The binder covers a stretch of beta strands and adjoining loops on its target, a DUF6916 family protein from Dyella. Valines and a phenylalanine make the strands largely nonpolar, the loops add leucines and prolines, and glutamates and amide side chains offer hydrogen bonds. The binder is an 85-residue minibinder with three helices. All structures and binding effects described here are computed predictions, and none has been measured.

Target sequence: MLDLRFEHFADHVHKDFTAATEQGHTSFTLISAESLSEETPVNLTRPPFVLTFHNRSETLFPQNLYAMQHPELGTVDIFLVPVERGELGFVYQAVFN

Starting binder: MSREEILERYMGALREYFERNGLELTEEAEREAREFMDEKYDFVVAYVESLEEYLEKGGLSEETRKGLQQIMAVFKPLLALAENQ

Structure prediction before any mutation:
Amino acid sequence: MLDLRFEHFADHVHKDFTAATEQGHTSFTLISAESLSEETPVNLTRPPFVLTFHNRSETLFPQNLYAMQHPELGTVDIFLVPVERGELGFVYQAVFN
Amino acid sequence: MSREEILERYMGALREYFERNGLELTEEAEREAREFMDEKYDFVVAYVESLEEYLEKGGLSEETRKGLQQIMAVFKPLLALAENQ
Repeated sequence: MLDLRFEHFADHVHKDFTAATEQGHTSFTLISAESLSEETPVNLTRPPFVLTFHNRSETLFPQNLYAMQHPELGTVDIFLVPVERGELGFVYQAVFN
Repeated sequence: MSREEILERYMGALREYFERNGLELTEEAEREAREFMDEKYDFVVAYVESLEEYLEKGGLSEETRKGLQQIMAVFKPLLALAENQ
């Protein structure tokens, strides 16, 4: 498995990541990726970044580590936190340090 | 403040967020959230400390800044622990 970096996700904006939850499988669409620092801080191994996901489900998924499936990236564990209610479903963010 | 007290404040903030959205935090979701915090407490503390730094630096899109601020509001109780006990 590759060390996950901003560049691994930037090409997949508007693509779906699938997570298994207790309610079954659900889809999180990556709607944006943003770098948090232009340089790698001395205490980190990569430049930090934020991913923003949208899920159309009216189920509010609590903050947690979700095993996300993507056809090219495989299984990646992403810590998601709900941050906003959308017109449909909710918006979530994941900070990668 | 004890770890147990911080966890209870965290759970309270989570319930409030659900209620603001017209939802109830189910017993199952509450159990999962507690289990996550029991397992990943140190990760979450470090995560919250980093968010304060990113917000102070600025230069973030409005979407990202607002999202990080909301995350901070949910995790506020953990900041007291991060100030050294």

At the start, the binder's second helix lays Phe36, Phe43, Tyr47 and Leu51 across target Phe79 and Val95, while its third helix covers target Val81 and Val83. The first helix and the loop after it meet target Leu60, Gln63 and Phe90. Each mutant is built from and compared with the parent, the best design so far, and its mutations are kept only if it becomes the new parent.

Predicted binding affinity following Phe18Gln/Gln70Phe turns out much higher. In the first helix, Phe18 rests on target Leu60, which Gln18 only grazes. In the third, Phe70 lies on target Val83 as the glutamine did, and its ring plausibly suits that nonpolar partner better. Binder Tyr17 and Asn21 give up hydrogen bonds, but the loop engages further, with Leu23 reaching target Val83 and Glu84, and Leu25 reaching target Pro62. Either mutation could be responsible, and both carry forward in the new parent.

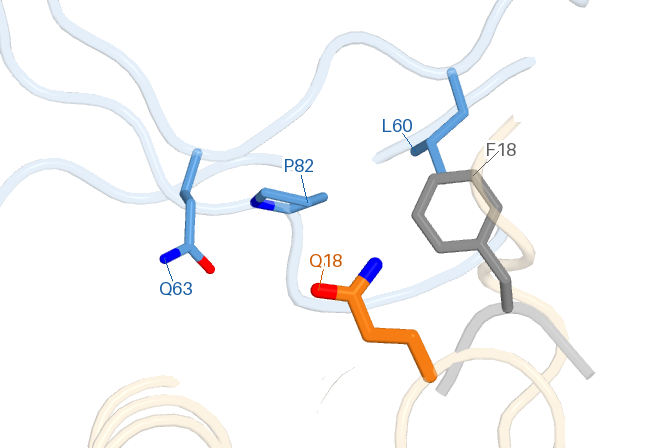
Phe18Gln near target Leu60, Gln63 and Pro82, with the old binder laid onto the new pose (old side chain gray, new one orange, target residues blue). Throughout, dashed lines are the polar contacts of just the one model drawn; the text follows the consensus of the predictions, so the two can differ.

Our model estimates that Ala29Phe/Glu53Phe/Leu60Met diminishes binding. In the second helix, Ala29 touches target Pro62, and Phe29 spreads onto target Leu60, Phe61 and Pro82 too. Binder Leu25 loses target Pro62, suggesting that the ring displaces a useful neighbor. Phe53, like the glutamate it replaces, has no lasting contact, and binder Met60 keeps the leucine's contact with target Leu36.

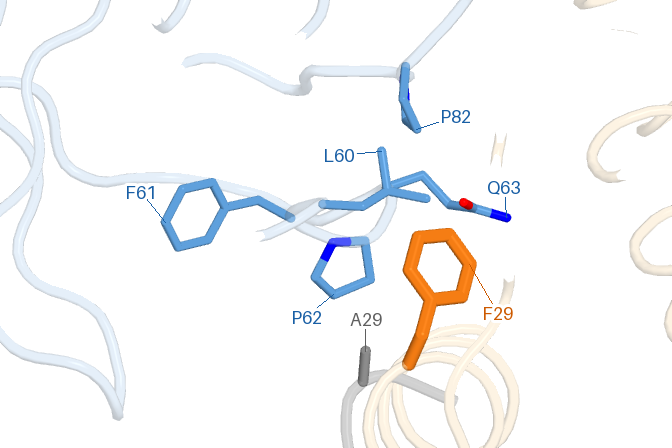
Ala29Phe beside target Leu60, Phe61, Pro62, Gln63 and Pro82.

If the binder takes on Ala29Phe/Glu32Gln, its engagement with the target will likely be impaired. Gln32, in the second helix, removes a negative charge beside target Glu22 and adds contact with target Pro62. Phe29 sits as before, binder Leu25 again loses that proline, and binder Phe75 leaves target Phe79. The repetition points toward crowding at position 29, though it does not isolate the cause.

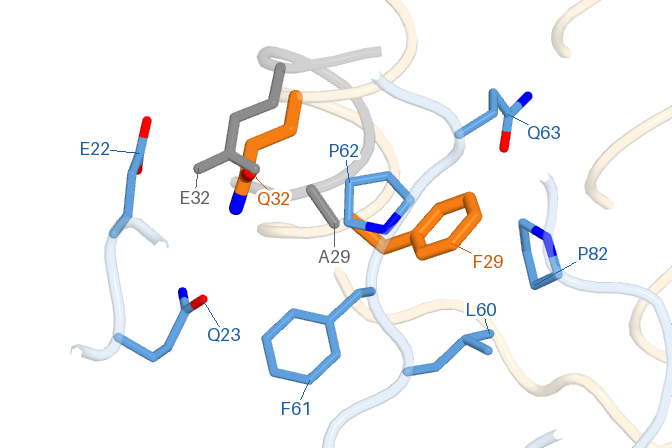
Ala29Phe/Glu32Gln with target Glu22, Leu60, Phe61, Pro62 and Pro82.

With Leu23Ala/Glu32Lys, the binder is predicted to hold the target far more loosely. Binder Leu23 nestles among target Leu60, Val83, Glu84 and Phe90, whereas alanine just brushes that leucine. Lys32 might be expected to pair with target Glu22, yet it only skims target Asn64. The mutant appears to surrender nonpolar packing without gaining a salt bridge.

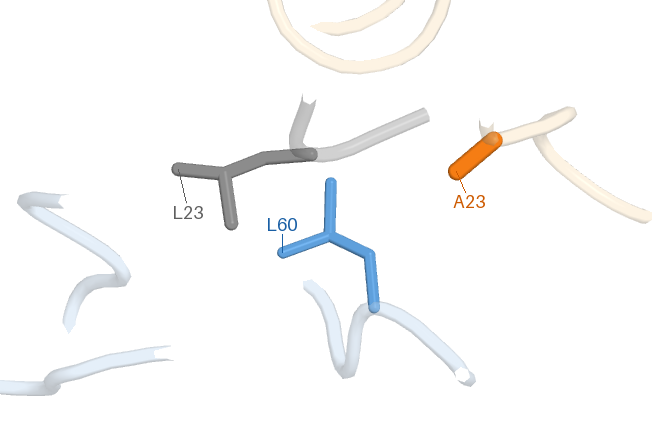
Leu23Ala near target Leu60, with the old binder laid onto the new pose.

Computed affinity following Glu24Asp/Glu32Gln/Met37Glu turns out much lower. Binder Gln32 trades target Glu22 for Pro62 and Gln63, hydrogen bonding to the latter's backbone, while binder Ala29 and Phe36 lose target Pro62 and Asn64 respectively. Loop position 24 stays marginal. Met37 scarcely meets the target and Glu37 has no stable contact, so any cost of that new charge is probably indirect.

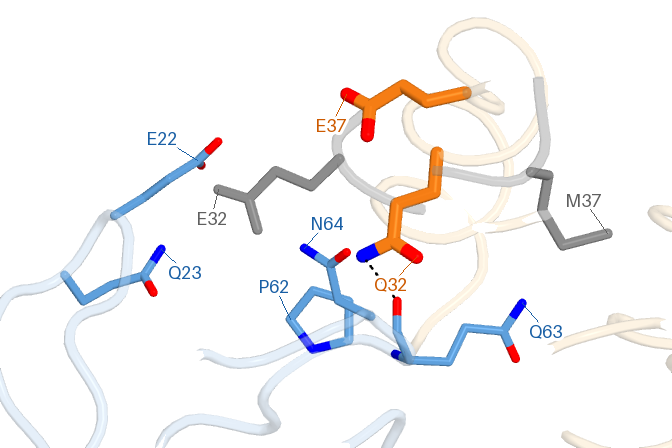
Glu32Gln/Met37Glu with target Glu22, Pro62, Gln63 and Asn64.

Our model estimates that Tyr47Val/Ile71Trp weakens binding. In the third helix, Ile71 covers target Val81 and Val83. Tryptophan leaves Val83 but adds target Phe79, Ala94 and Val95, plus a hydrogen bond to target Gln93. Meanwhile, binder Val47 lacks the tyrosine's contact with target Phe79, and binder Phe75 loses it too. The broad indole may not repay the aromatic packing lost around it.

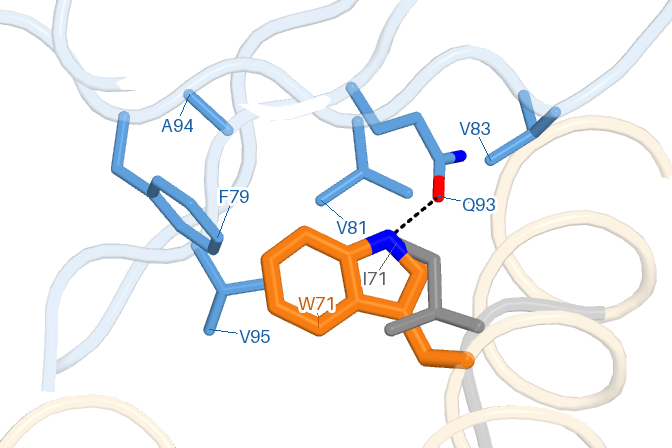
Ile71Trp among target Phe79, Val81, Val83, Gln93, Ala94 and Val95.

If the binder takes on Gln18Tyr/Glu32Gln/Phe70Gln, its engagement will likely be severely impaired. Tyr18 leans on target Leu60 and hydrogen bonds to its backbone, Gln32 makes only glancing contacts, and Gln70 still meets target Val83. Binder Leu23 and Leu25 lose the contacts they gained when positions 18 and 70 first changed. The seating of this loop may matter more than extra contact from the first helix.

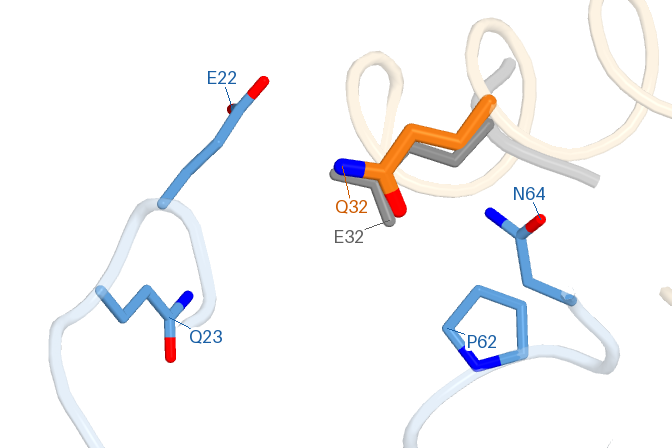
Glu32Gln near target Glu22, Gln23, Pro62 and Asn64.

With Gln18Asn/Ile71Met, the binder is predicted to hold the target about as tightly as the parent does. The shorter Asn18 drops contacts that were already faint. Flexible Met71 keeps target Val81 and Val83 and extends to target Gln93 and Val95, while binder Leu60 slips off target Leu36. The changes may be minor or may cancel, and the parent stays.

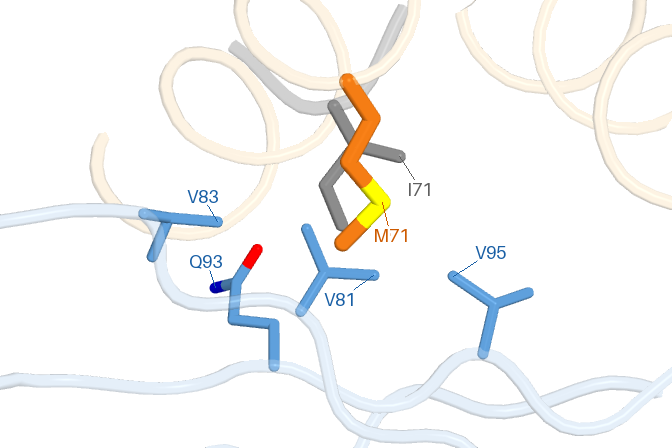
Ile71Met with target Val81, Val83, Gln93 and Val95.

Modelled affinity following Glu32Asp/Phe43Trp/Ile71Ser turns out far lower. Asp32 remains near the negative charge of target Glu22 but no longer rests against it, and Trp43 meets target Phe79 as the phenylalanine did. Little Ser71 hardly reaches target Val81 and Val83. Uncovering those valines is a plausible cost, although the other mutations may contribute.

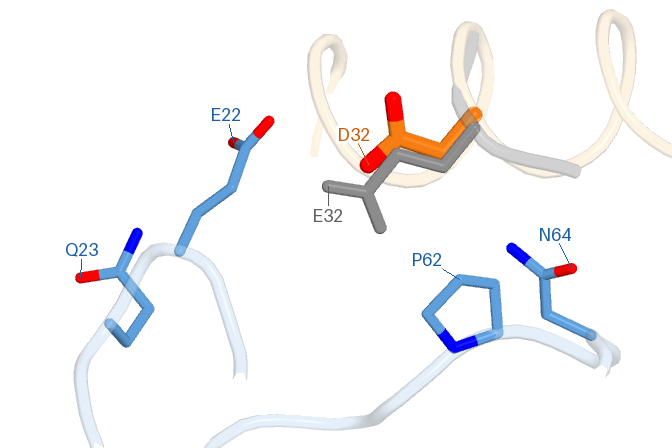
Glu32Asp beside target Glu22, Gln23, Pro62 and Asn64.

Our model estimates that Glu28Gln/Glu63Asp/Ile71Glu boosts binding. In the second helix, Gln28 replaces a like-charge encounter with target Glu22 by a hydrogen bond. In the third, Glu63 sits near target Glu84, while the shorter Asp63 merely grazes target Gln93. Binder Glu71 keeps target Val81 and Val83, presumably through its methylene groups, and adds target Gln93. Reduced repulsion is a reasonable explanation, but no single mutation can be credited. This mutant becomes the parent.

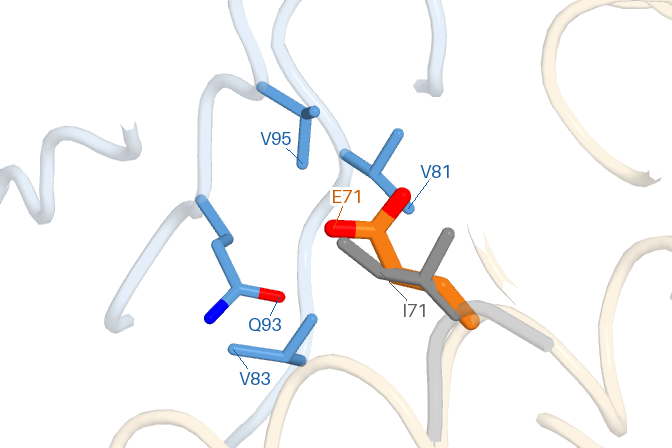
Ile71Glu with target Val81, Val83, Gln93 and Val95.

If the binder takes on Gln18Lys/Gly22Ser/Lys57Arg, its engagement will likely be greatly reduced. Lys18 finds no stable partner, and Ser22 loses the backbone hydrogen bond from binder Gly22 to target Arg85. Binder Leu23 and Leu25 also shed contacts. Glycine allows backbone angles that serine disfavors, so the loop may be reshaped. A new hydrogen bond from Arg57 to the backbone of target Leu36 does not compensate.

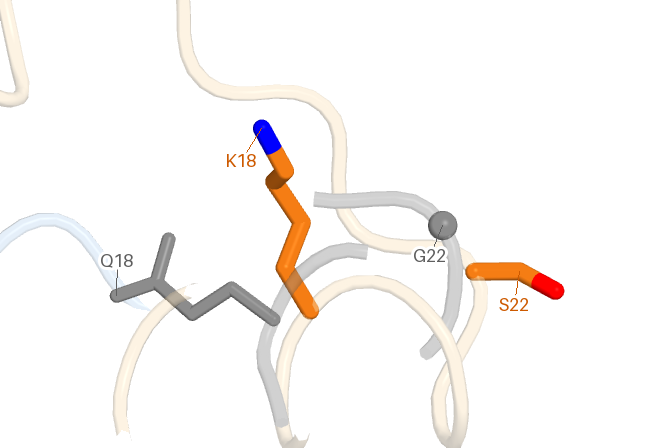
Gln18Lys/Gly22Ser, with the old binder laid onto the new pose and no target residue near enough to draw.

With Leu23Arg/Glu24Asp, the binder is expected to hold the target much more loosely. The parent's Leu23 fits among target Leu60, Val83, Glu84, Arg85 and Phe90, but neither new residue keeps a lasting contact. The binder's neighboring Gly22 and Leu25 lose target Arg85 and Pro62 respectively. Charged arginine seems ill suited to the leucine's largely nonpolar niche.

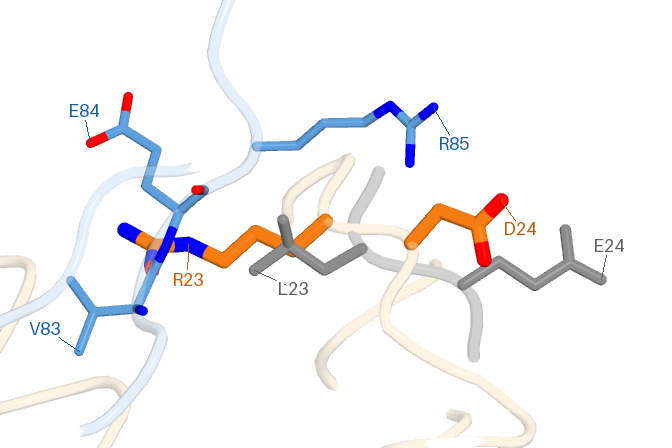
Leu23Arg/Glu24Asp near target Val83, Glu84 and Arg85, with the old binder laid onto the new pose.

Predicted affinity following Tyr10Gln/Leu51Glu/Glu71Ser turns out much lower. The mutant cannot be placed reliably, so only the parent's contacts offer clues. There, Tyr10 hydrogen bonds to target Gln63, Leu51 covers target Val95, and Glu71 spans target Val81, Val83 and Gln93. Shorter side chains and a charge facing Val95 could undermine all three helices' contacts.

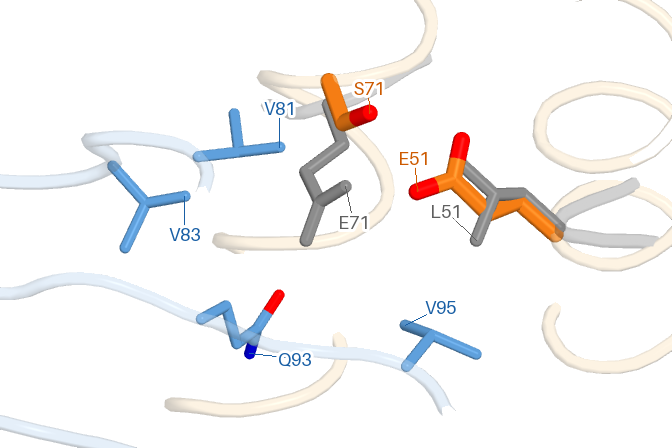
Leu51Glu/Glu71Ser with target Val81, Val83, Gln93 and Val95.

Our model estimates that Ala29Pro/Leu51Met sharply diminishes binding. Pro29 loses the alanine's contact with target Pro62, and Met51 loses the leucine's contact with target Val95. Hydrogen bonds from binder Tyr10 and Gly22 vanish as well. Proline lacks a backbone amide hydrogen and may distort the second helix, though the methionine's share is unknown.

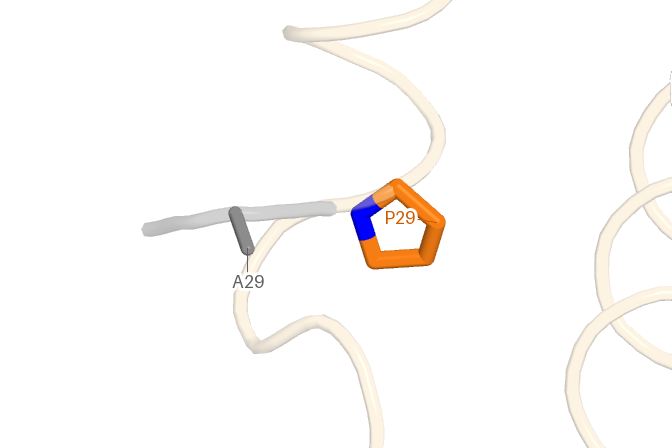
Ala29Pro, with the old binder laid onto the new pose and no target residue within drawing range.

If the binder takes on Leu25Val/Phe36Leu, its engagement will likely be badly impaired. Val25 falls short of target Leu60 and Pro62, which the leucine reaches. Binder Phe36 lies across target Asn64, Leu65 and Phe79, whereas Leu36 only brushes target Gln63. Both replacements are nonpolar, so size and shape appear to matter, despite new contacts from binder Asn21, Leu23 and Glu32.

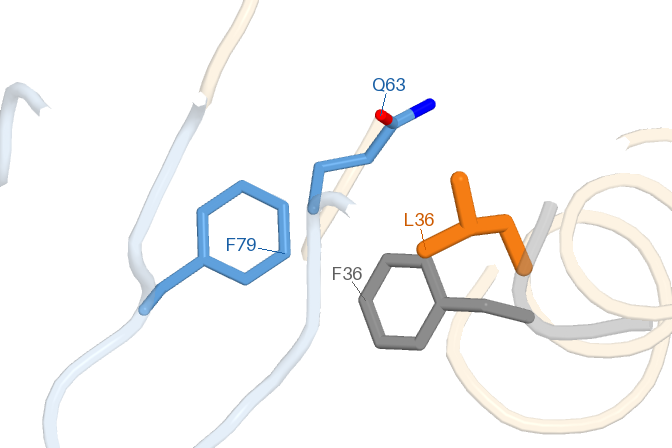
Phe36Leu near target Gln63 and Phe79, with the old binder laid onto the new pose.

With Tyr10Phe/Leu25Arg/Leu60Ile, the binder is predicted to hold the target far more loosely. No trustworthy arrangement of the complex emerges. Judging from the parent, Phe10 lacks the hydroxyl for bonding to target Gln63, and Arg25 would bring charge against target Leu60 and Pro62. The binder's own Leu60 has little contact to lose.

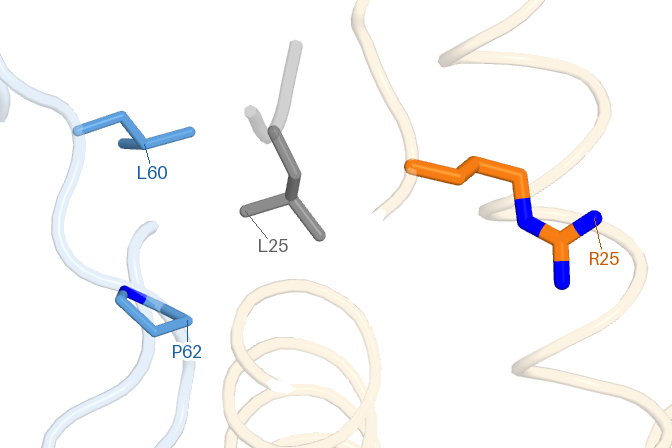
Leu25Arg beside target Leu60 and Pro62, with the mutant laid onto the parent's pose.

Computed affinity following Glu32Asp/Leu68Tyr turns out far lower. In the parent, Glu32 lies against target Glu22, and the backbone of Leu68 hydrogen bonds to target Gln93. A bulky tyrosine might unseat the third helix, but the mutant's placement is too uncertain for contacts to explain the result.

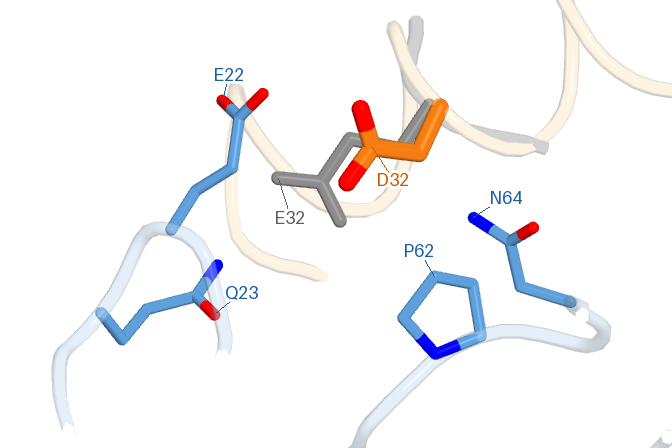
Glu32Asp near target Glu22, Gln23, Pro62 and Asn64, with the mutant laid onto the parent's pose.

Our model estimates that Leu23Ser/Ala33Arg/Tyr47Met greatly weakens binding. It settles on no dependable binding geometry. Serine would probably underfill the niche of binder Leu23, methionine removes a ring from target Phe79 and Val95, and arginine adds bulk where Ala33 skims target Pro62 and Gln63. Any of these could contribute.

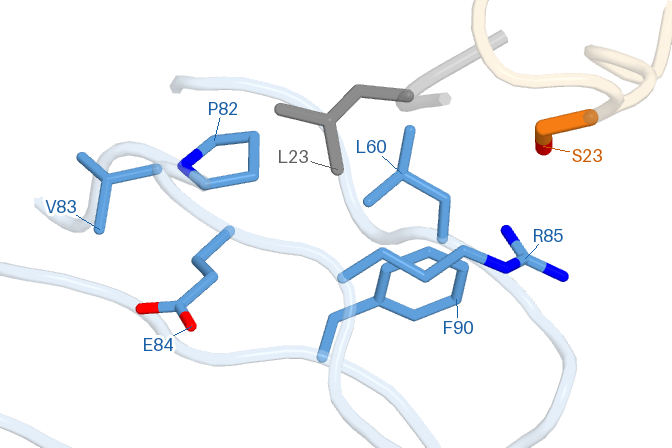
Leu23Ser among target Leu60, Val83, Glu84, Arg85 and Phe90, with the mutant laid onto the parent's pose.

If the binder takes on Tyr54Glu/Glu71Ile, its engagement will likely be strongly impaired. Late in the second helix, Glu54 retains target Leu36 and Pro48 but loses the tyrosine's contacts with target Val95 and Asn97, including the hydrogen bond to Asn97. Ile71 keeps target Val81 and Val83 but releases Gln93. Since earlier parents carry Ile71, losing the tyrosine seems the larger cost, though it is not tested alone.

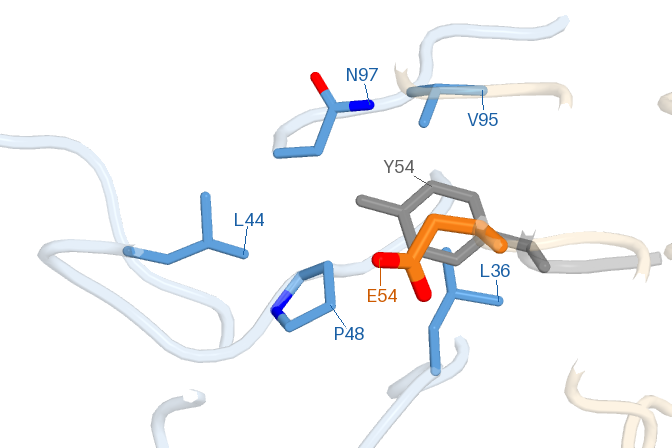
Tyr54Glu with target Leu36, Leu44, Pro48, Val95 and Asn97.

The best design overall carries Phe18Gln/Glu28Gln/Glu63Asp/Gln70Phe/Ile71Glu. It is predicted to bind far better than the starting binder, and its interface is modelled with confidence.

Final binder: MSREEILERYMGALREYQERNGLELTEQAEREAREFMDEKYDFVVAYVESLEEYLEKGGLSEDTRKGLQFEMAVFKPLLALAENQ

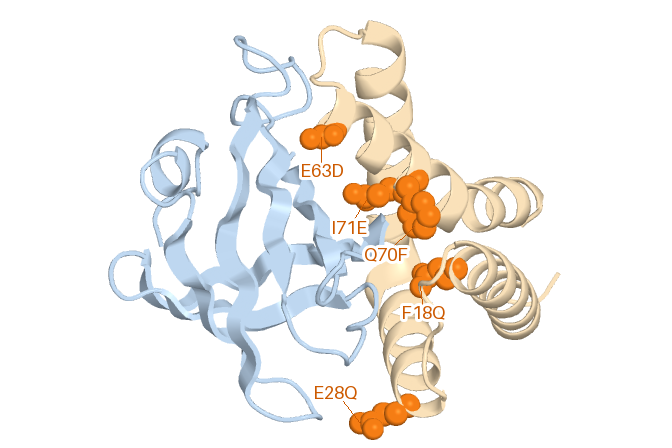
The whole final complex, with the target pale blue, the binder pale orange and side chains that differ from the start as orange spheres.

The predictions favor a binder with a closely seated first loop and broad nonpolar coverage of the strands, although advice on single positions is inferred from grouped mutations. In the loop, they favor Gly22 bonding to target Arg85, and leucines at 23 and 25 against target Leu60, Pro62 and Phe90, with a small Ala29 nearby. Over target Phe79 and Val95, the favored design keeps aromatics at 36, 43, 47 and 75, leucine at 51, and Tyr54, which also bonds to target Asn97. Over the target's Val81 and Val83 patch, it has Phe70 and a medium-length side chain at 71, where glutamate, isoleucine and methionine all appear acceptable.

Among polar positions, the predictions favor neutral Gln28 facing target Glu22 and a short Asp63, with binder Tyr10 still bonding to target Gln63, and binder Ser61 and Thr64 to target Glu34. Removing a like charge is not always rewarded, as every mutant that replaces binder Glu32 is predicted to bind more weakly. The changes to avoid in the binder are small or charged residues at 23 and 25, phenylalanine or proline at 29, serine at 71, and loss of the rings at 36, 47 and 54.